Side-chain substitutions in a minibinder against a Lactococcus HAD family hydrolase

The starting design was a 75-residue minibinder, modelled with its first and third helices lying against a HAD family hydrolase from Lactococcus. All structures and effects described here were predicted by computation, not measured, and real binding may differ.

Target sequence: MSNQLKIFATDMDGTFLDENRAYDKSRLRDILKEFKKRNYLFCAASGRQLLALEELFDEFQDQVAFCAENGALVKYQGEILYSSILGQDKASKLVELVRQNPHMHRDVVLFSGLNGAYALQTADPQFVEFANLYYSDLKLVQSVHDIEDEILKVCVEFPPEQIRECEDWINAQMTDIRATTTGFRSIDIMSAGISKATGLSHLLTHLQSTPEALTAFGDQSNDLEMLQLAGTAVAVENAIPEVLKISDKVIGHNRDAAVLTELEAILAH

Starting binder sequence: MTDDELLQKLLDLFKDFKKGESGLTLDEYVEIAKDLYRQFLRDNGGDPDDLDNPDFADMKDVLEIFIAIMVRVAQ

In silico complex, binder last:
Amino acid sequence: MSNQLKIFATDMDGTFLDENRAYDKSRLRDILKEFKKRNYLFCAASGRQLLALEELFDEFQDQVAFCAENGALVKYQGEILYSSILGQDKASKLVELVRQNPHMHRDVVLFSGLNGAYALQTADPQFVEFANLYYSDLKLVQSVHDIEDEILKVCVEFPPEQIRECEDWINAQMTDIRATTTGFRSIDIMSAGISKATGLSHLLTHLQSTPEALTAFGDQSNDLEMLQLAGTAVAVENAIPEVLKISDKVIGHNRDAAVLTELEAILAH
Amino acid sequence: MTDDELLQKLLDLFKDFKKGESGLTLDEYVEIAKDLYRQFLRDNGGDPDDLDNPDFADMKDVLEIFIAIMVRVAQ
């Protein structure tokens, strides 16, 4: 009898990855060997770009499913199963919209695409310099329509004191997008209705499976939909109170590789 | 410390943060960045306990952008 499929989806930063943004590759290698025998699947579910996730799991590429860009891009075994395209027209409208906001003191707009990251040539030079450190392949373009890529999201920066007001304001101006705060001063703007949960639903549909087969691990507010979708929701002990409250189980701290330890414990039965 | 010197120190701090080999937490890196800005204020006639002084708003914005990028890396 073949084993019933089980999917283990984990957030990366603050959950699967330690405080050095790393993980023990030898432990995952042993876990994935056993996963193959049991018909279990590991999924990385992250706000990171797909290219960054593929680099992080470079030796495991076809063994790992990817729910990248907060669910806007889903890949497994070399196939893009789902992509949520914001597009050049909406991205151009968003640039014009956010520049009207009196709290946008610097031109700090970033475009995340399928194949890279982009900023306009008018962008603040210090912002570009720091973003270049994070995005190894940042390109400057004259206009949004000069971006030779599929635009997945727009990222903007606002002062921390006004970030919730700015988030609400953006969401009130356009109904076909969703602006979400992703830190103390950053807002990600994607097509409406996108989350790690919607991305994972596309993976589940592809695998002919259901949320009951999904165990999810998370720590932050962008994990809430994924945790609510999953048949089993697991929080790391460093998770925010809201994540702890909705989870079926609380495991150890991410600095102690609690997700790997939990997967090993699951496999020991 | 000049504007350019602060910028360079923040860039070096970010490169160290991105390598992920220090054992320092995100919060510790953020505090180091703030301490660099406090030294900048001291060196330029500002009050290191007043991070919101409008006379230094340009470099305050640089600090906040730096911290925001570090937070994105930690997500």
């Amino acid at each position: 009898m073949s084993n019933q499929l089980k999917i283990f989806a984990t957030d990366m930063d603050g959950t699967f990855l330690d405080e050095n943004r790393a993980y023990d590759k030898s432990r995952l290698r042993d876990i994935l060997k056993e996963f193959k025998k049991r018909n279990y699947l590991f999924c990385a579910a992250s706000g990171r770009q797909l290219l960054a996730l593929e680099e992080l799991f470079d030796e495991f590429q076809d063994q790992v499913a990817f729910c990248a860009e907060n669910g806007a891009l889903v890949k497994y075994q070399g196939e893009i199963l789902y992509s949520s395209i914001l597009g050049q027209d909406k991205a151009s409208k968003l640039v014009e919209l956010v520049r009207q906001n009196p709290h946008m003191h610097r031109d700090v707009v970033l475009f995340s695409g399928l194949n890279g990251a982009y900023a306009l040539q008018t962008a603040d030079p210090q912002f570009v310099e720091f973003a270049n450190l994070y995005y190894s392949d940042l390109k400057l373009v004259q206009s949004v329509h000069d971006i030779e890529d599929e635009i997945l999201k727009v990222c903007v920066e606002f002062p921390p004191e006004q970030i919730r007001e700015c988030e609400d304001w953006i969401n009130a101006q356009m109904t076909d997008i969703r602006a979400t705060t992703t830190g103390f001063r950053s807002i990600d703007i994607m097509s409406a209705g996108i989350s790690k949960a919607t991305g994972l639903s596309h993976l589940l549909t592809h695998l002919q499976s259901t949320p009951e087969a999904l165990t999810a691990f998370g720590d932050q507010s962008n994990d809430l939909e994924m945790l609510q979708l999953a048949g089993t929701a697991v929080a790391v002990e460093n998770a925010i109170p809201e994540v702890l409250k909705i989870s079926d189980k609380v495991i150890g701290h991410n600095r102690d590789a609690a997700v790997l330890t939990e997967l090993e414990a699951i496999l020991a039965h | 410390m000049t504007d350019d010197e602060l910028l360079q120190k923040l860039l070096d701090l970010f490169k160290d943060f991105k390598k992920g080999e220090s054992g320092l937490t995100l919060d510790e890196y953020v505090e180091i960045a703030k301490d660099l800005y406090r030294q900048f204020l001291r060196d330029n006639g500002g009050d290191p306990d007043d991070l919101d002084n409008p006379d230094f708003a340009d470099m305050k914005d640089v600090l906040e952008i730096f911290i925001a990028i570090m937070v994105r890396v930690a997500q």

Much of the interface centred on a target helix carrying Phe127, Phe130, Leu133 and Tyr134. The binder covered this hydrophobic surface with Leu7, Leu10, Leu11 and Phe14 from helix 1, and Val62, Ile65, Phe66 and Ile69 from helix 3. Helix 3 also made salt bridges, pairing binder Asp61, Glu64 and Arg72 with target Arg106, Arg185 and Glu157, respectively. Each variant was built on the best design so far, called the incumbent, and compared with it.

Once Leu10Ile, Phe14Gln, Glu64Lys and Ile67Val were made, the binder was predicted to grip the target more loosely than the starting design, which remained the incumbent. Originally, binder Leu10 lay against target Phe130, Phe14 against Leu133 and Tyr134, and Ile67 against Phe184. The variant could not be placed reliably, so its contacts were unknown. Lys64 put a positive charge where glutamate had paired with target Arg185, a plausible cost, but the four effects could not be separated.

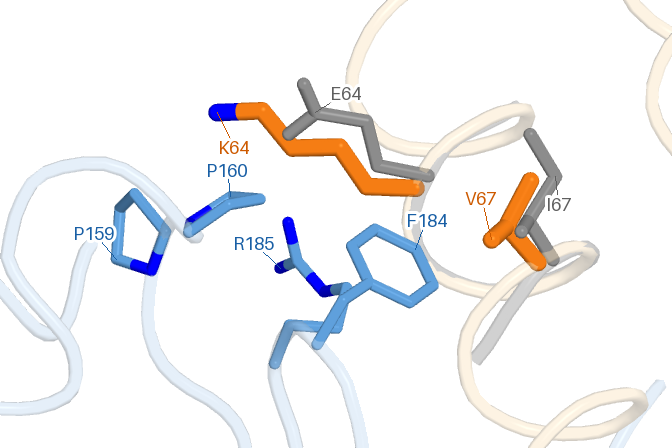
Glu64Lys and Ile67Val overlaid on the earlier pose near target Pro160, Phe184 and Arg185, with old side chains gray, new ones orange and target residues blue. Here and below, any dashes link polar atoms that lie close in one sampled model; the text goes by what most predictions agree on, which may be fewer bonds.

Asp61Glu strengthened predicted binding, and this variant became the incumbent. In helix 3, the aspartate had formed a salt bridge with target Arg106. Glutamate kept that bridge, added one to Arg185 and rested against His105, while binder Ile65 gained contact with target Val108. The extra methylene group probably let the same negative charge reach arginines on separate target loops.

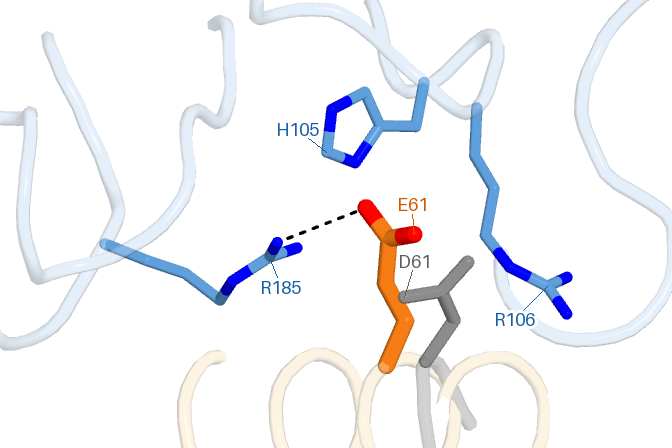
Asp61Glu with target His105, Arg106 and Arg185.

The variant combining Leu11Lys, Glu61Gln, Val62Ala and Arg72Gln greatly underperformed the incumbent in predicted binding and was set aside. No dependable bound structure emerged. The glutamines removed the charges that had linked binder Glu61 to the target arginines and, in the incumbent, binder Arg72 to target Asp188. Lys11 brought charge to a largely hydrophobic contact, and Ala62 shortened a side chain that had touched target Gln126 and Phe130. Any of these could have contributed.

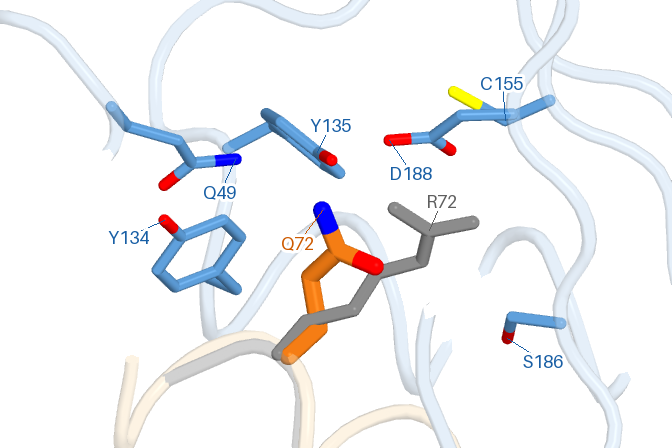
Arg72Gln overlaid on the earlier pose, with target residues including Tyr134, Cys155, Ser186 and Asp188.

As for Phe66Ala, it kept predicted affinity about the same, and the incumbent stayed. Alanine in helix 3 still touched target Phe130, as the phenylalanine had. Elsewhere, binder Val62 lost contact with target Gln126 and Phe130, and binder Lys18 gained a hydrogen bond to the backbone of target Tyr134. The large ring at position 66 was apparently dispensable, even beside an aromatic partner.

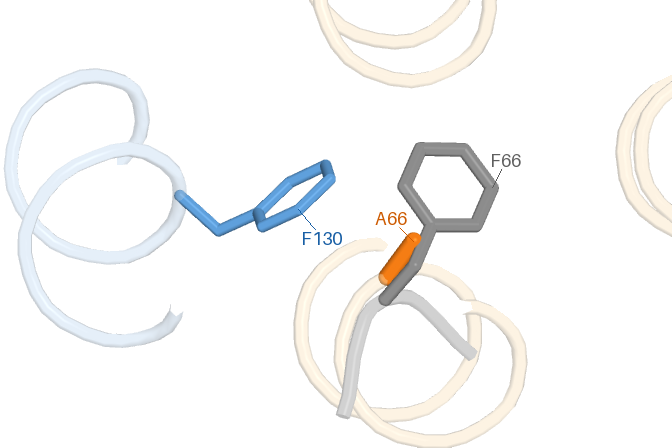
Phe66Ala beside target Phe130.

When Phe14His, Lys15Thr, Val62Ala and Ile67Arg were introduced, the prediction was much looser binding, and none was kept. The model could not settle on a placement for this binder. In the incumbent, Phe14 and Val62 lay on the target helix and Ile67 on target Phe184, whereas Lys15 only grazed Leu133. Making several nonpolar contacts smaller, more polar or charged probably weakened the packing, although no single substitution could be blamed.

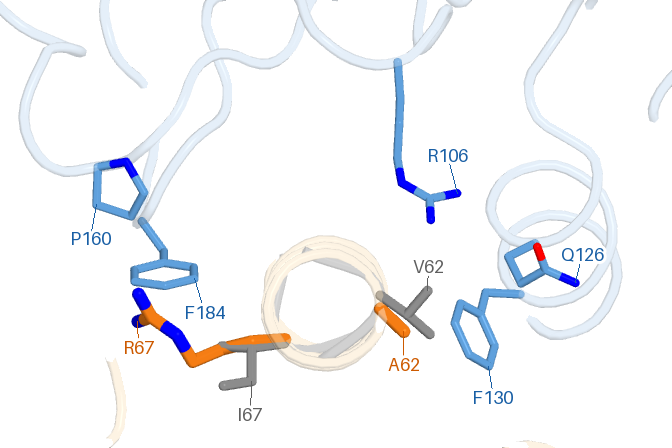
Val62Ala and Ile67Arg overlaid on the earlier pose near target Arg106, Gln126, Phe130, Pro160 and Phe184.

With Glu61Gln alone, the binder was expected to hold the target far more loosely than the incumbent did, so Glu61 stayed. Glutamine has nearly the size and shape of glutamate, but its neutral amide cannot form salt bridges with target Arg106 and Arg185. Although no reliable complex was available to inspect, the comparison with aspartate and glutamate suggested that the longer side chain helped only when it carried a negative charge.

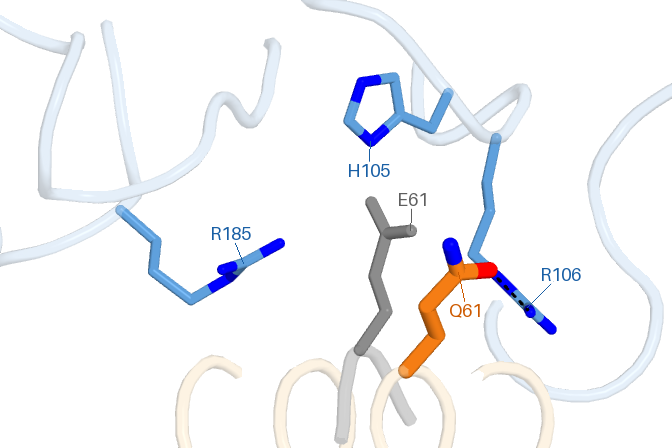
Glu61Gln with target His105, Arg106 and Arg185.

Glu64Trp sharply weakened predicted binding and was dropped. Binder Glu64 had lain against target Pro160, Phe184 and Arg185 and formed a salt bridge with that arginine, despite the like charge of target Glu161 nearby. Where the tryptophan would sit was uncertain. The loss of charge, the bulk of the indole ring or both could have accounted for the result.

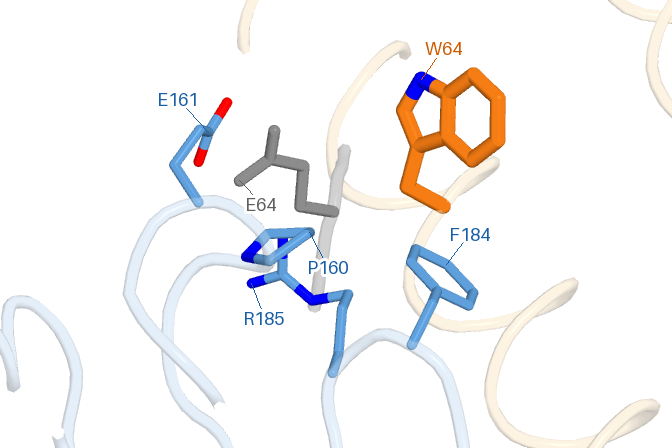
Glu64Trp among target Pro160, Glu161, Phe184 and Arg185.

The computed binding of the variant with Glu61Leu and Glu64Gln fell far short of the incumbent's, and both glutamates were retained. This pair removed the two carboxylates facing target Arg106 and Arg185, and the binder no longer took up a trustworthy position. The result fitted a need for negative charge here, but said little about Gln64 itself, since neutralizing position 61 alone had already been so costly.

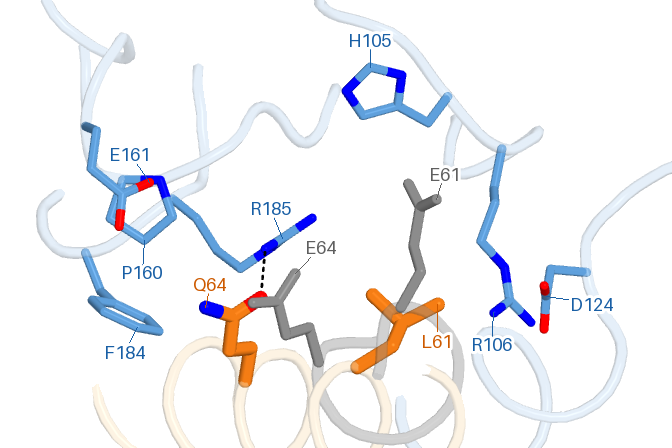
Glu61Leu and Glu64Gln with target residues including His105, Arg106, Phe184 and Arg185.

The joint effect of Glu61Ala, Glu64His, Phe66Met and Gln75Phe was to lower predicted affinity greatly, leaving the incumbent in place. Again both acids were gone and the bound arrangement was unresolved. Met66 replaced a ring that had touched target Phe130, and Phe75 replaced the binder's terminal glutamine, which had hydrogen bonded to the backbone of target Thr182. The missing salt bridges were a likely explanation and obscured any effect of the other two substitutions.

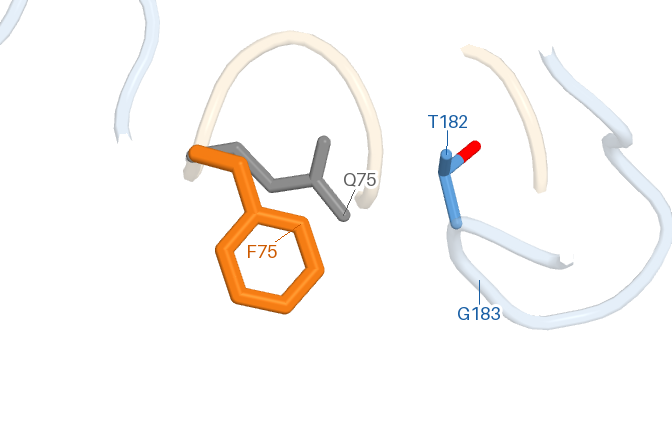
Gln75Phe overlaid on the earlier pose beside target Thr182 and Gly183.

Introducing Leu7Ile and Phe66Ala gave tighter predicted binding, and both passed into the new incumbent alongside Glu61. In helix 1, Leu7 had touched target Gln126 and Phe130, whereas Ile7 touched only Gln126. Ala66 stayed against Phe130. Farther away, binder Arg72 gained a salt bridge with target Glu157 and moved away from Cys155 and the positive Lys153. Because Phe66Ala alone had made little difference, the gain pointed to Ile7, by itself or in combination with Ala66. Its local contacts did not explain why.

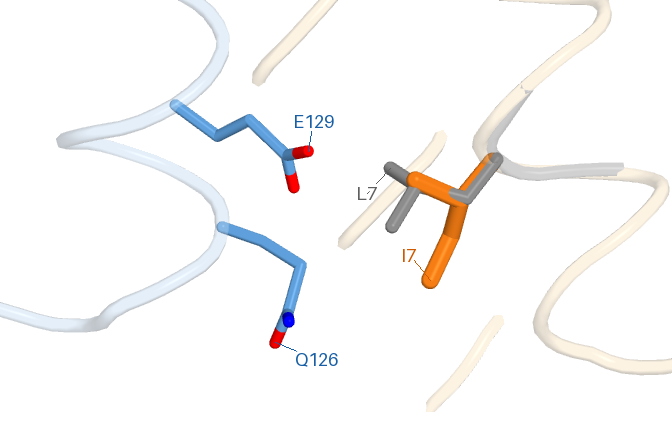
Leu7Ile near target Gln126 and Glu129, with the old binder overlaid on the new pose.

Once Ile65Glu and Val71Asn were made, the modelled grip was looser than the incumbent's, and neither was carried forward. Binder Ile65 had nestled against target Val108 and Phe127. Glu65 touched Phe127 and Phe130 and formed a salt bridge with Arg185, but also approached the target's negative Glu157. Asn71 lay more fully against target Phe184 than valine had, while binder Asp58 lost a salt bridge to target Arg106. A carboxylate among aromatic rings and near another acid may have cost more than its new bridge returned.

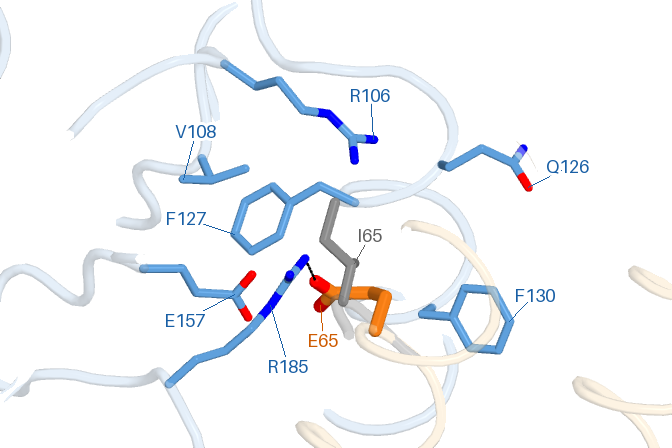
Ile65Glu with target residues including Val108, Phe127, Phe130, Glu157 and Arg185.

Leu11Arg with Lys18Arg greatly weakened predicted binding, and the pair was discarded. Binder Leu11 had rested on target Glu129 and Phe130, while Arg11 formed a salt bridge with Glu129 and touched Phe130 and Leu133. Arg18 kept the lysine's hydrogen bond to the Leu133 backbone, added one to the Tyr134 backbone and paired with target Glu55. Binder Ile65 lost target Val108. These mostly added contacts did not explain so large a decline, though exposed salt bridges often repay little of the cost of taking charges out of water.

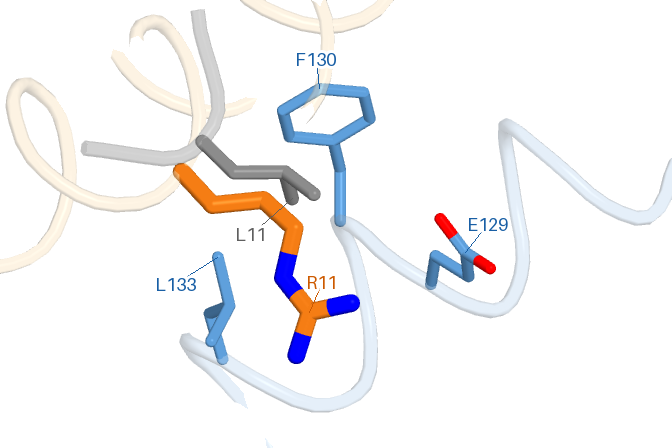
Leu11Arg with target Glu129, Phe130 and Leu133.

The variant with Leu11Ala and Ile65Val trailed the incumbent by a wide margin in computed binding and was not kept. Ala11 only brushed target Phe130 and Leu133. Val65 touched Phe127 and Phe130 but no longer reached Val108, and binder Ile69 lost contact with target Phe127 and Ala131. Both replacements were nonpolar but smaller, suggesting that side-chain volume mattered at one or both positions.

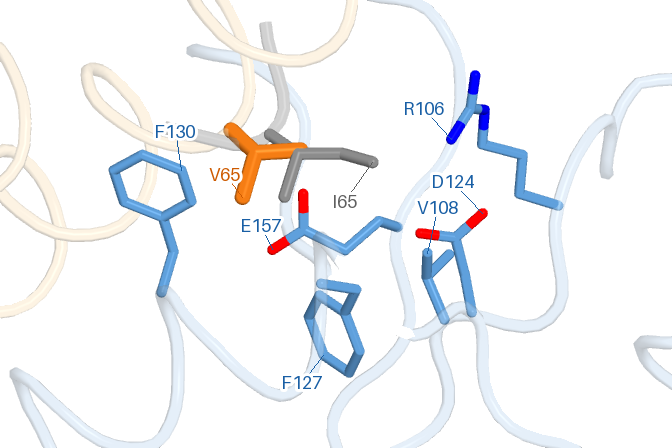
Ile65Val with target residues including Arg106, Val108, Phe127 and Phe130.

What Val62Arg did was lower the predicted affinity, so valine remained. In helix 3, Val62 had leaned on target Gln126. Arginine kept that contact and added hydrogen bonds to Gln126, but also came up against target Arg106. Repulsion between the two arginines probably outweighed the new bonds, consistent with this region's preference for acidic partners.

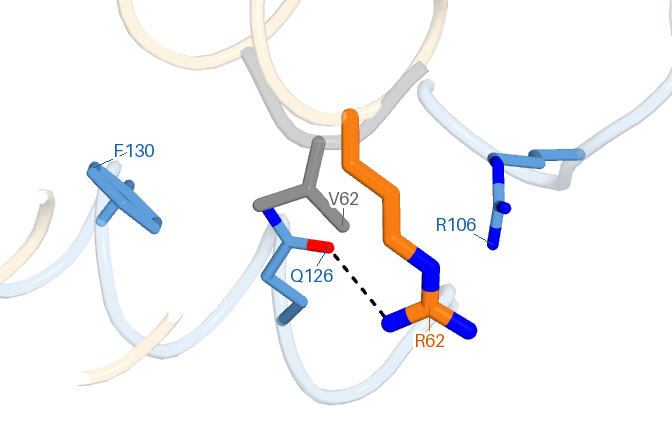
Val62Arg with target Arg106, Gln126 and Phe130.

When Ile7Arg and Gly23Lys were introduced, much looser binding was predicted, and the incumbent stood. Arg7 exchanged the isoleucine's packing against target Gln126 for a salt bridge with Glu129. In a binder loop, Lys23 just reached target Asn20, where glycine had made no consistent contact. Binder Ile65 also shifted from target Val108 to Phe130. Losing a nonpolar side chain at position 7 or glycine's flexibility in the loop could have been responsible.

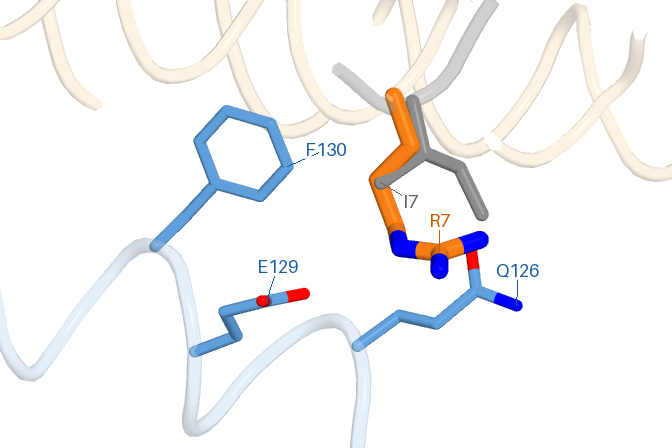
Ile7Arg with target Gln126, Glu129 and Phe130.

With Leu11Phe, Phe14Gly, Asp52Glu and Ile69Phe in place, the binder was predicted to grip more tightly and became the incumbent. Phe11 kept the leucine's contacts with target Glu129 and Phe130 and added Leu133. Phe69 kept target Phe127, Phe130 and Ala131 and extended to Tyr134 and Tyr135. Gly14 gave up most of the former ring's contact with Leu133 and Tyr134, and Glu52, like the aspartate before it, sat near target Glu161. Elsewhere, binder Met70 gained target Leu133, Ile65 traded Val108 for Phe130, and Arg72 lost its bridge to Glu157. The new rings plausibly covered the target helix better, perhaps using space vacated by Phe14, but none of the four substitutions was tested alone.

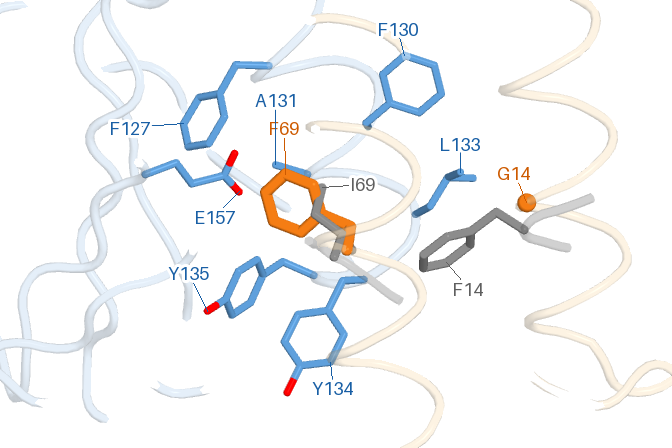
Ile69Phe and Phe14Gly with target residues including Phe127, Phe130, Leu133, Tyr134 and Tyr135.

This variant was the best overall, with a confidently modelled interface and far better predicted binding than the starting design. It carried Leu7Ile, Leu11Phe, Phe14Gly, Asp52Glu, Asp61Glu, Phe66Ala and Ile69Phe.

Final binder sequence: MTDDELIQKLFDLGKDFKKGESGLTLDEYVEIAKDLYRQFLRDNGGDPDDLENPDFADMKEVLEIAIAFMVRVAQ

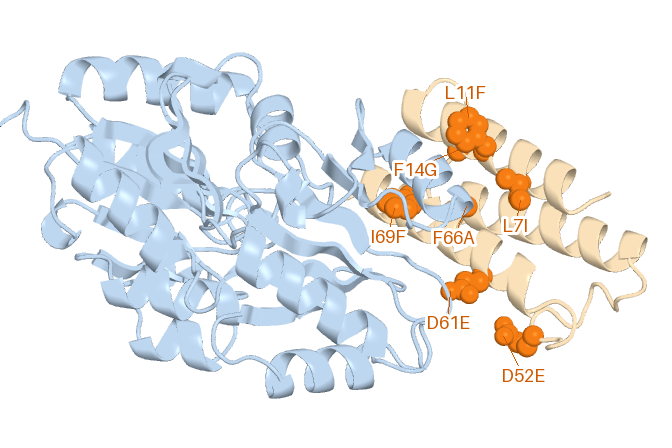
The whole final complex, with the target pale blue, the binder pale orange and side chains that differ from the start shown as orange spheres.

Taken together, the predictions favored a binder that met the target's hydrophobic helix with substantial nonpolar side chains and its loop arginines with acids. The best nonpolar combination had isoleucine at binder positions 7 and 65 and phenylalanine at 11 and 69, supported by Val62 and by Ile67 against target Phe184. In that setting, positions 14 and 66 could be small. The clearest single-residue evidence was for glutamate at 61, long enough to reach both target Arg106 and Arg185, with Glu64 also favored beside Arg185. The predictions disfavored removing those acids or placing a positive charge at 62. Variants that put charge at 7, 11 or 65, or shrank 11 and 65 together, also fared poorly, although each carried more than one substitution. An added salt bridge was no assurance of better predicted binding when it replaced a nonpolar side chain.